Researcher: A lone loop glycine sits among the helical residues of this site on a DUF721 domain-containing protein from Bacteroidota. The target sequence is: MRQKNDFTLAEAMRAMIQEYRLGTQLNEVRIQGLWAKLMGKTISTYTSQITVRKGVLYLTILSGPLKHELSYAKDKIRDLINEELGESYIQDVVIR

The starting nanobody, numbered sequentially rather than by antibody convention, is: QVQLQESGGGLVQPGSSLRLSCAASGFYFAAFNMHWVRQAPGKGPEWVSSIEGYDGATNYATSVKGRFSISRDNPSKTLYLQMNSLRPEDSAVYYCAAADLDAAGGDLSQIDYRGQGTQVTVSS

Structure prediction before any mutation:
């Protein structure tokens, strides 16, 4: 039989999901703010979009030569960002 | 956190050589031009040398050209300065510095990050 406890459990689950989503959004904003610090103004200027989905960092790079160079640095980029975040949040980097 | 840690300074006699090192962390080393800047007591900072991140092009202040050699190792994130034929006027605190790829050598206002420095003293 359904009880008031079903509402309480559902409310707890929503709170946990919301907290997880807020933490994820905060990390994306932090990564966007860190990018110029970690890579410099020049690379930042050529970076048109920075997004994170399911632990994957997507970088949209406007310069073909820079895109090519950064494709060899994906592990270094991941490690630098995770070090600044203090957690292993980024699992992979995609340059597009 | 960005860190630049210099080492290799010391007290030496004129004509001696020293090799300075700078260990970098907290940023993508290859994306920055690296510089050596020195400051003697009672004087303003003086740009010494730079090396570009992109093509490794080097530049030197006229006072050190031919005696000093800058180099970098991007895999180890380390900057070097080989100082030969040292003179008493080379005595200073030497700072490792990082600037954007577009920053010109000799423009100290464009430095983004600087280390704590290592003392070099050349005395007879």
């Amino acid at each position: 039989m359904r009880q008031k406890n079903d509402f309480t459990l559902a409310e707890a689950m929503r709170a946990m999901i919301q907290e997880y989503r807020l933490g994820t959004q905060l990390n994306e904003v932090r990564i966007q703010g860190l990018w110029a610090k970690l890579m410099g103004k020049t690379i930042s200027t050529y970076t048109s979009q920075i997004t994170v989905r399911k632990g994957v960092l997507y970088l949209t790079i406007l310069s073909g030569p820079l895109k090519h160079e950064l494709s060899y640095a994906k592990d270094k980029i991941r490690d630098l960002i995770n070090e600044e975040l203090g957690e292993s949040y980024i699992q992979d980097v995609v340059i597009r | 956190q960005v860190q630049l840690q210099e080492s290799g300074g010391g007290l030496v006699q004129p004509g001696s050589s020293l090799r300075l090192s700078c260990a970098a962390s907290g940023f993508y080393f290859a994306a920055f031009n690296m510089h050596w800047v020195r400051q003697a007591p009672g004087k303003g900072p003086e740009w010494v040398s730079s090396i570009e991140g992109y093509d490794g092009a080097t530049n030197y202040a006229t006072s050190v050209k031919g005696r000093f050699s800058i180099s970098r190792d991007n895999p180890s994130k380390t900057l070097y300065l080989q100082m030969n034929s040292l003179r008493p006027e080379d005595s200073a605190v030497y700072y490792c510095a990082a600037a954007d790829l577009d920053a010109a050598g000799g423009d100290l206002s464009q430095i983004d990050y600087r280390g704590q420095g290592t003392q070099v003293t050349v005395s007879s």

How do they meet?

Modeller: Every structure and binding effect here is computed, not measured. Binder Phe32 lies against that glycine, target Gly40, while Phe27 and Tyr28, also in CDR1, cover target Leu38 and Met39. In CDR3, Asp100 hydrogen-bonds to target Lys41 and Thr42.

Researcher: What comes of swapping binder Tyr54 to Val and Ala104 to Arg?

Modeller: Computed binding stays about level, so the starting design remains the incumbent. Neither original residue, in CDR2 and CDR3 respectively, touches the target consistently, and neither replacement can be placed reliably.

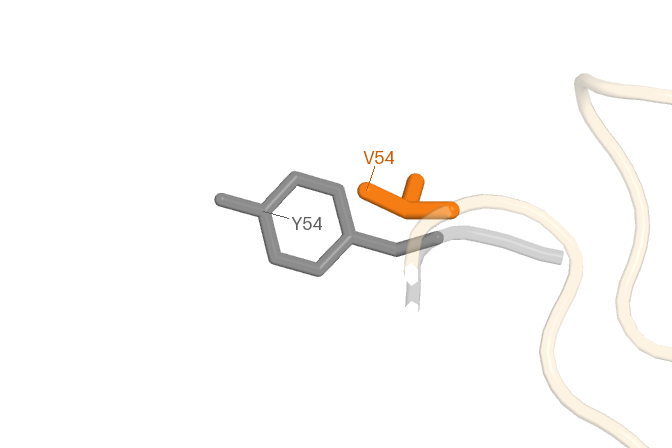
Tyr54 to Val, with no target residue near enough to draw; close-ups show old side chains gray, new ones orange and target residues blue. Each close-up shows one of several predicted models, with close polar atoms joined by dashes; some don't hold up in repeat predictions, and the text doesn't count them.

Researcher: And Asp100 to Ser with Leu101 to Arg, both in CDR3?

Modeller: Computed binding goes down. Asp100 bonds to the backbone of target Lys41 and Thr42 and to the Thr42 hydroxyl, whereas Leu101 only grazes Thr42. The variant's geometry is uncertain, and either swap could be responsible.

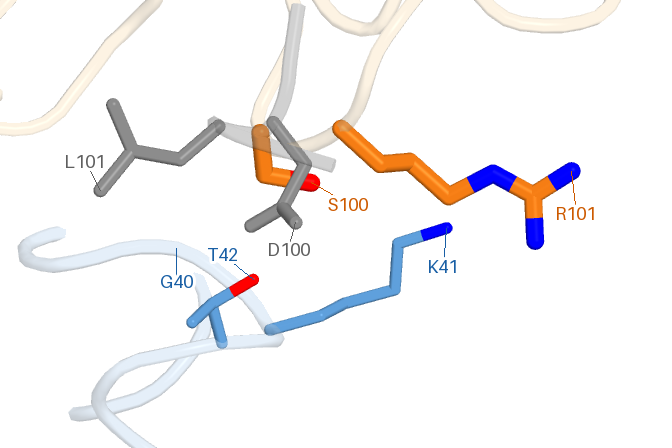
Asp100 to Ser and Leu101 to Arg, overlaid on the earlier pose beside target Gly40, Lys41 and Thr42.

Researcher: What about Tyr54 to Phe?

Modeller: The calculation favors it, making this variant the incumbent. Where tyrosine has no stable contact, phenylalanine rests against target Ile43 and Glu69, and binder Leu101 now reaches Ile43 too. Shedding the hydroxyl plausibly makes the ring easier to bury.

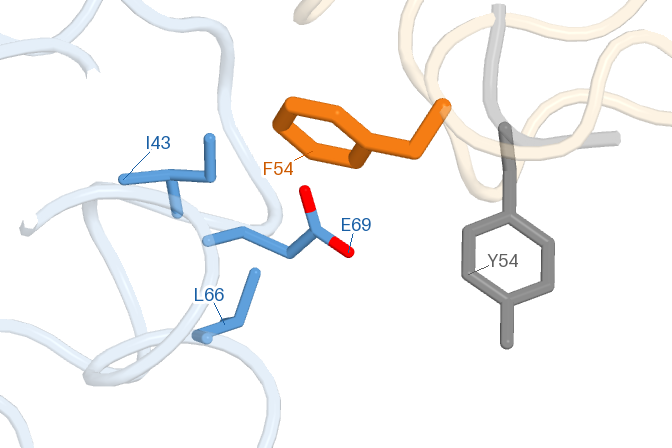
Tyr54 to Phe, with target Ile43, Leu66 and Glu69.

Researcher: How does Asp100 to Thr fare?

Modeller: It is predicted to be very harmful. No dependable pose emerges, but a neutral, branched side chain probably cannot reproduce the carboxylate's hydrogen bonds to target Lys41 and Thr42.

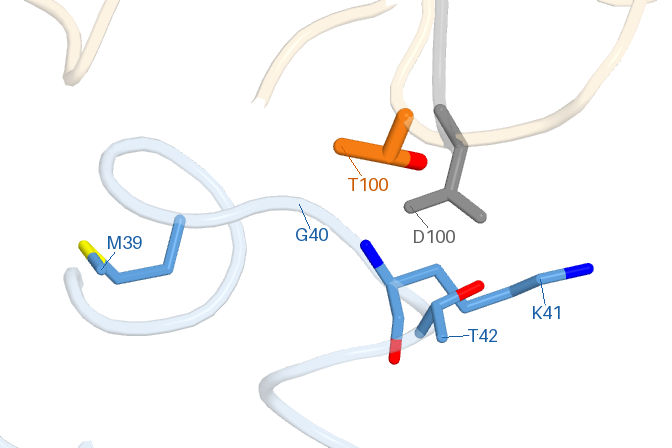
Asp100 to Thr, overlaid on the earlier pose beside target Met39, Gly40, Lys41 and Thr42.

Researcher: And Leu101 to Val?

Modeller: Computed binding drops sharply. Leucine leans on target Ile43 in the incumbent. Valine, one carbon shorter, may not reach that hydrophobic partner, though its placement is unresolved.

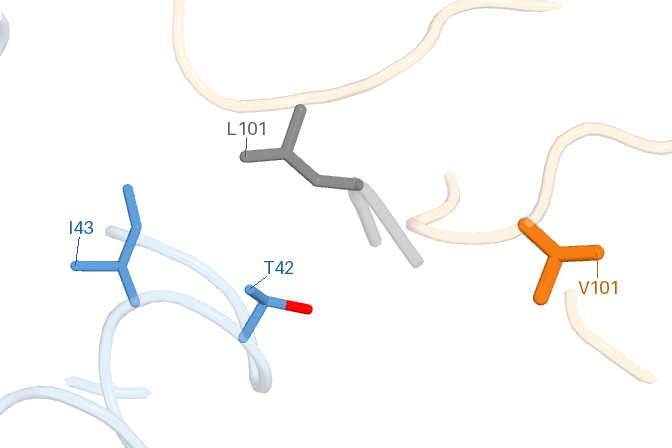
Leu101 to Val, overlaid on the earlier pose beside target Thr42 and Ile43.

Researcher: What does Asp100 to Ser do alone?

Modeller: It is disfavored by the calculation. Serine still touches target Lys41 but loses the hydrogen bonds and the packing against Thr42. Its short hydroxyl group seems a poor substitute for two charged oxygen acceptors.

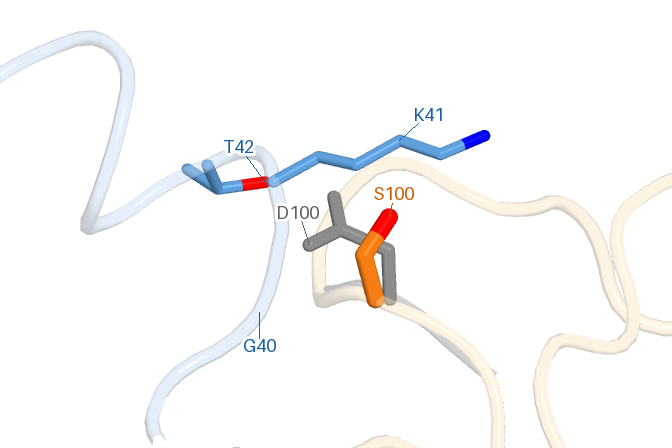
Asp100 to Ser, with target Gly40, Lys41 and Thr42.

Researcher: And Asp100 to Glu?

Modeller: Computed binding goes far down, with no trustworthy pose. Glutamate keeps the charge, so its extra methylene presumably carries the carboxylate out of register with target Lys41 and Thr42.

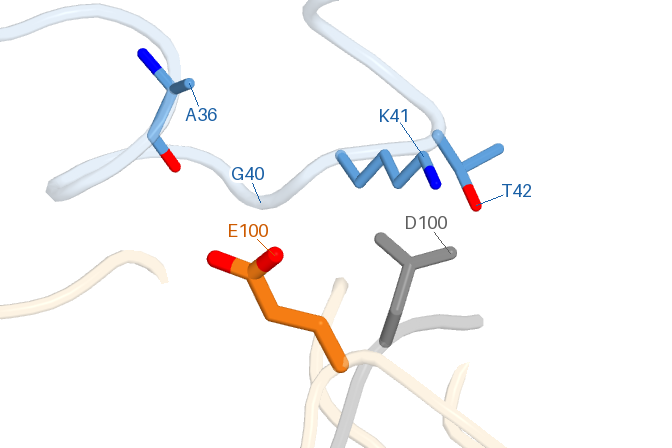
Asp100 to Glu, with target Ala36, Gly40, Lys41 and Thr42.

Researcher: What about Asp55 to Ser in CDR2?

Modeller: This swap is predicted to be helpful and joins Phe54 in the incumbent. Neither residue has a lasting contact with the target, so the contacts leave the gain unexplained.

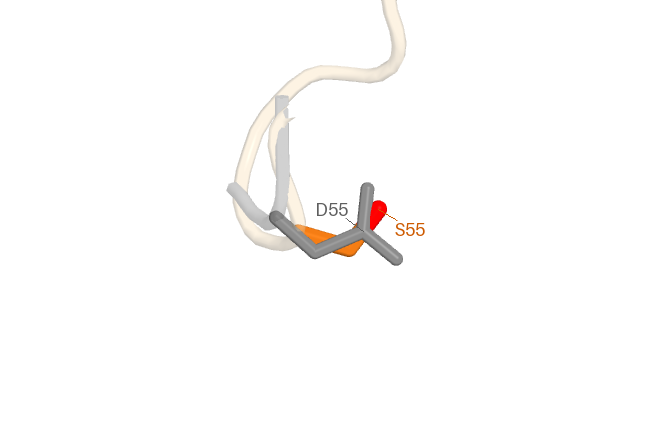
Asp55 to Ser, with no target residue near enough to draw.

Researcher: Suppose we swap Tyr28 to Gly and Phe54 to Ile?

Modeller: The calculation strongly disfavors the pair. Tyr28 shares a backbone hydrogen bond with target Leu38 and lies against Met39, Ala73, Lys76 and Leu80, while Phe54 covers target Ile43, Leu66 and Glu69. Removing both rings likely costs much of that packing, but the new pose is uncertain and the effects cannot be separated.

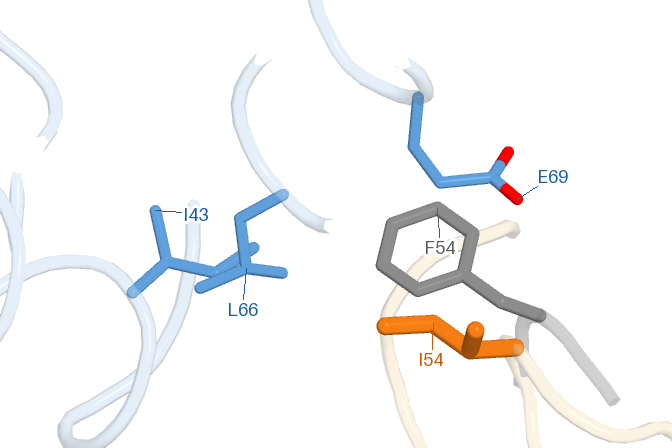
Phe54 to Ile, overlaid on the earlier pose beside target Ile43, Leu66 and Glu69.

Researcher: And Phe32 to Tyr with Asp100 to Ser?

Modeller: Computed binding falls steeply, and neither replacement is reliably placed. Phe32 sits against target Leu38, Met39 and Gly40, where an added hydroxyl might fit poorly. Serine is already disfavored alone, however, so tyrosine's share is unclear.

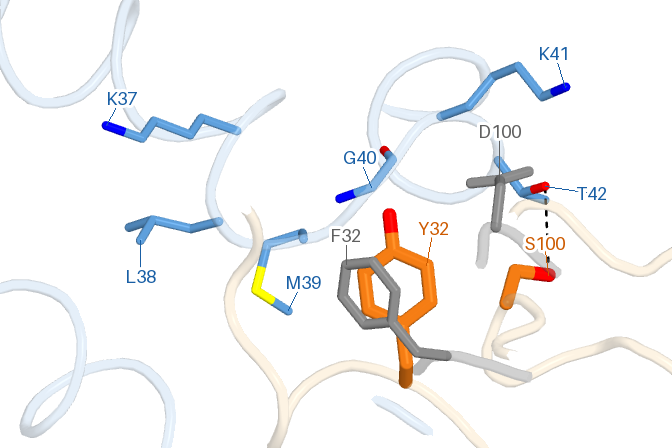
Phe32 to Tyr and Asp100 to Ser, with target Lys37 through Thr42.

Researcher: How about Tyr28 to Leu with Asp100 to Thr?

Modeller: Together they are predicted to be very harmful. The variant gives up both the ring beside target Met39 and the carboxylate at target Thr42, and has no settled pose. Threonine alone is strongly disfavored, so this says little about leucine.

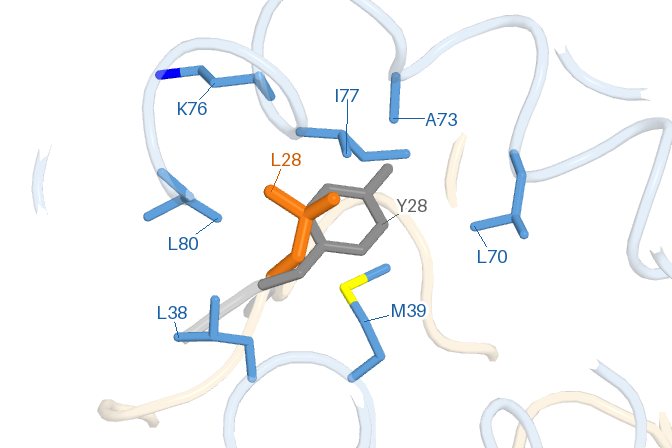
Tyr28 to Leu, with target residues including Leu38, Met39, Ala73, Lys76 and Leu80.

Researcher: What happens in CDR1 with Phe27 to Val and Ala31 to Phe?

Modeller: Computed binding goes down a long way. Val27 only skims target Leu38, which Phe27 presses against. Phe31 turns alanine's faint contact into packing with target Met39, Ile43, Leu66, Glu69 and Leu70, but binder Phe54 loses Ile43. The two rings may compete for one patch, although neither swap is isolated.

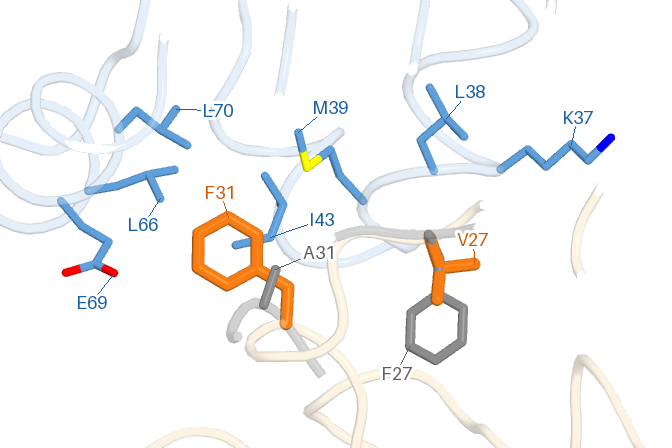
Ala31 to Phe and Phe27 to Val, with target residues including Leu38, Met39, Ile43 and Leu66.

Researcher: And Ala57 to Ile?

Modeller: It is predicted to be harmless but brings no clear gain, so the incumbent stands. This CDR2 position makes no persistent target contact with either side chain.

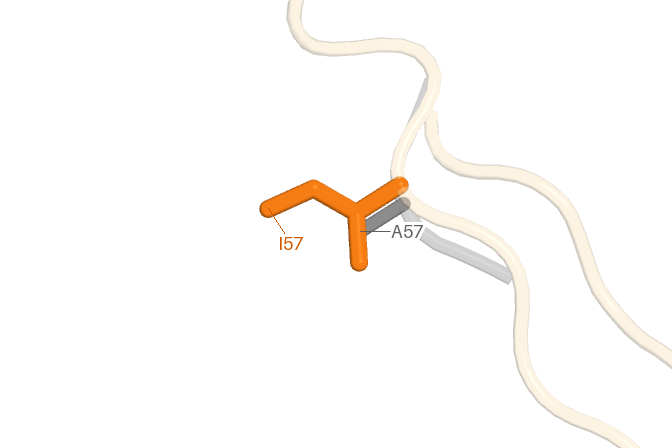
Ala57 to Ile, with no target residue near enough to draw.

Researcher: What about Ile111 to Leu?

Modeller: Computed binding is essentially unchanged, and the swap is not kept. Neither isomer engages the target steadily from this part of CDR3.

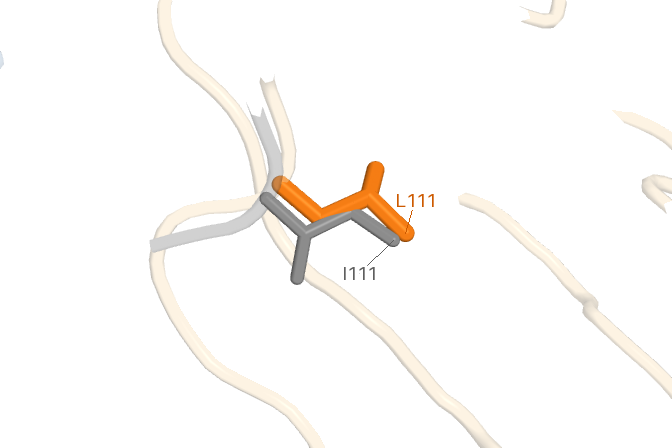
Ile111 to Leu, with no target residue near enough to draw.

Researcher: How does Asp100 to Asn compare?

Modeller: It is heavily disfavored by the calculation. Asparagine has nearly aspartate's shape but lacks the charge and trades an acceptor for a donor. That suggests target Lys41 and Thr42 prefer a carboxylate, though there is no reliable pose to inspect.

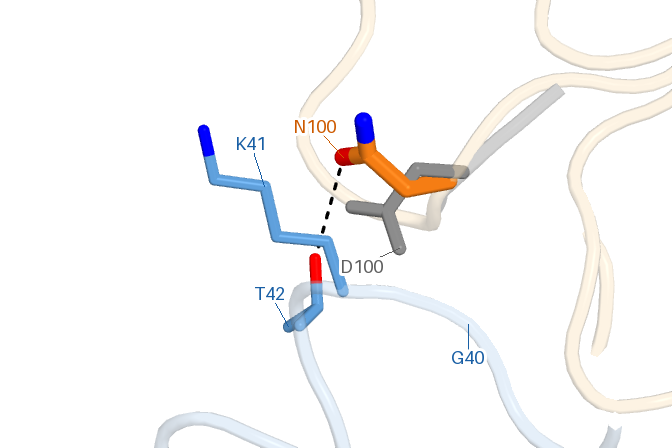
Asp100 to Asn, with target Gly40, Lys41 and Thr42.

Researcher: And Phe54 to Val?

Modeller: Computed binding drops markedly. Valine loses the ring's contacts with target Ile43, Leu66 and Glu69, and binder Leu101 also slips off Ile43. Valine may have seemed harmless in the earlier pair because the tyrosine it replaced had no steady contacts to lose.

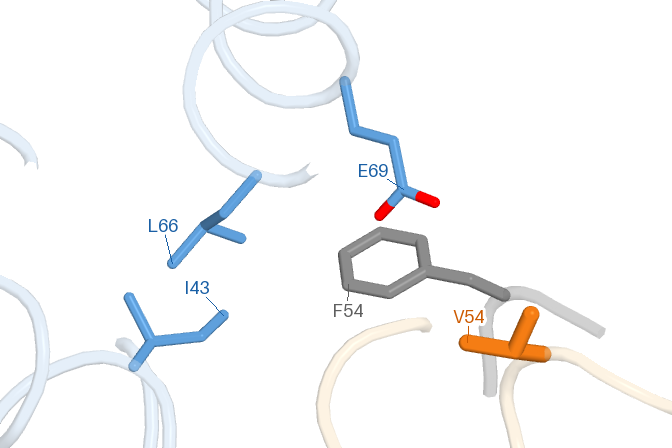
Phe54 to Val, with target Ile43, Leu66 and Glu69.

Researcher: What of Ala31 to Gly with Asp102 to Ser?

Modeller: Computed binding goes up, and both enter the incumbent. Gly31 brushes target Met39 and Ile43 as alanine does, and Ser102 in CDR3 brushes target Lys41 as well as aspartate's Thr42. Elsewhere, binder Tyr28 trades target Lys76 and Leu80 for Ile43 and Leu70, and binder Leu101 gains target Thr42. Smaller residues may let the loops settle differently, but neither swap can take sole credit.

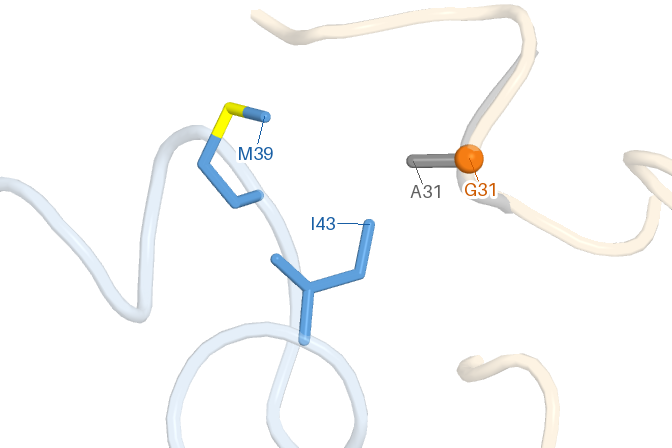
Ala31 to Gly, with target Met39 and Ile43.

Researcher: And Phe54 to Leu with Asp100 to Ser?

Modeller: The pair is predicted to be severely harmful. It removes the ring at target Ile43 and the carboxylate at target Lys41 and Thr42. The resulting geometry is unclear, as is leucine's own contribution.

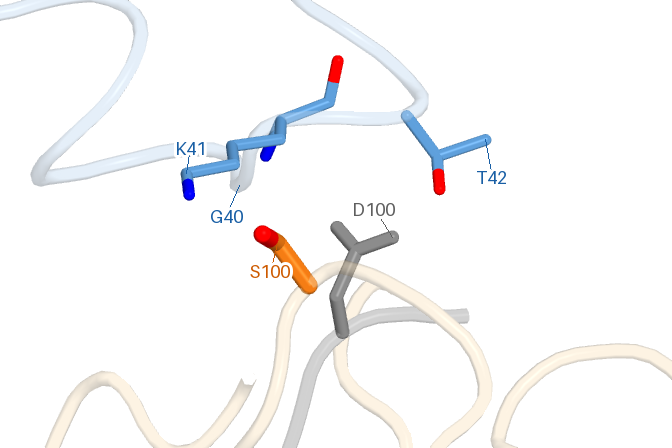
Asp100 to Ser, with target Gly40, Lys41 and Thr42.

Researcher: Which design is best overall?

Modeller: The one combining Ala31 to Gly, Tyr54 to Phe, Asp55 to Ser and Asp102 to Ser. Its computed binding is far above the start's, with moderate confidence in the modelled interface. Its sequence is: QVQLQESGGGLVQPGSSLRLSCAASGFYFAGFNMHWVRQAPGKGPEWVSSIEGFSGATNYATSVKGRFSISRDNPSKTLYLQMNSLRPEDSAVYYCAAADLSAAGGDLSQIDYRGQGTQVTVSS

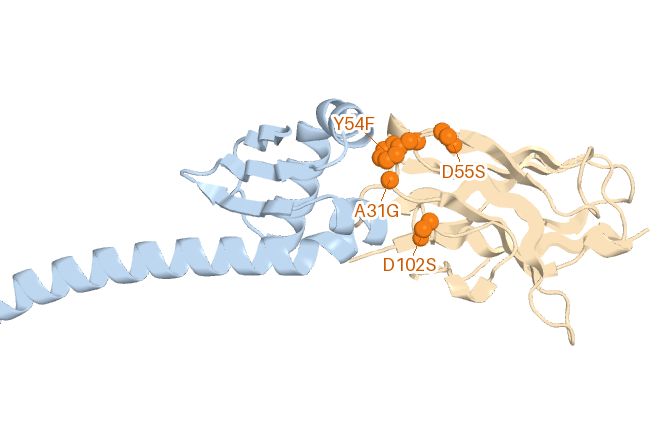
The final complex, with the target pale blue, the binder pale orange and side chains differing from the start as orange spheres.

Researcher: So what does this target want from a binder?

Modeller: The predictions favor aspartate at binder position 100, hydrogen-bonded to target Lys41 and Thr42, with Phe54's plain ring and Leu101's hydrophobic reach meeting at target Ile43. The binder aromatics Phe27, Tyr28 and Phe32 cover target Leu38 through Gly40, though none is swapped alone. Binder Gln1 and Tyr113 add hydrogen bonds to target Glu84 and Lys37, respectively.

In the binder, the calculation also favors Ser55 and, as a pair, Gly31 and Ser102. It argues against neutralizing or lengthening Asp100, shrinking Phe54 or Leu101 to valine, and combining a bulky residue at 31 with a smaller one at 27.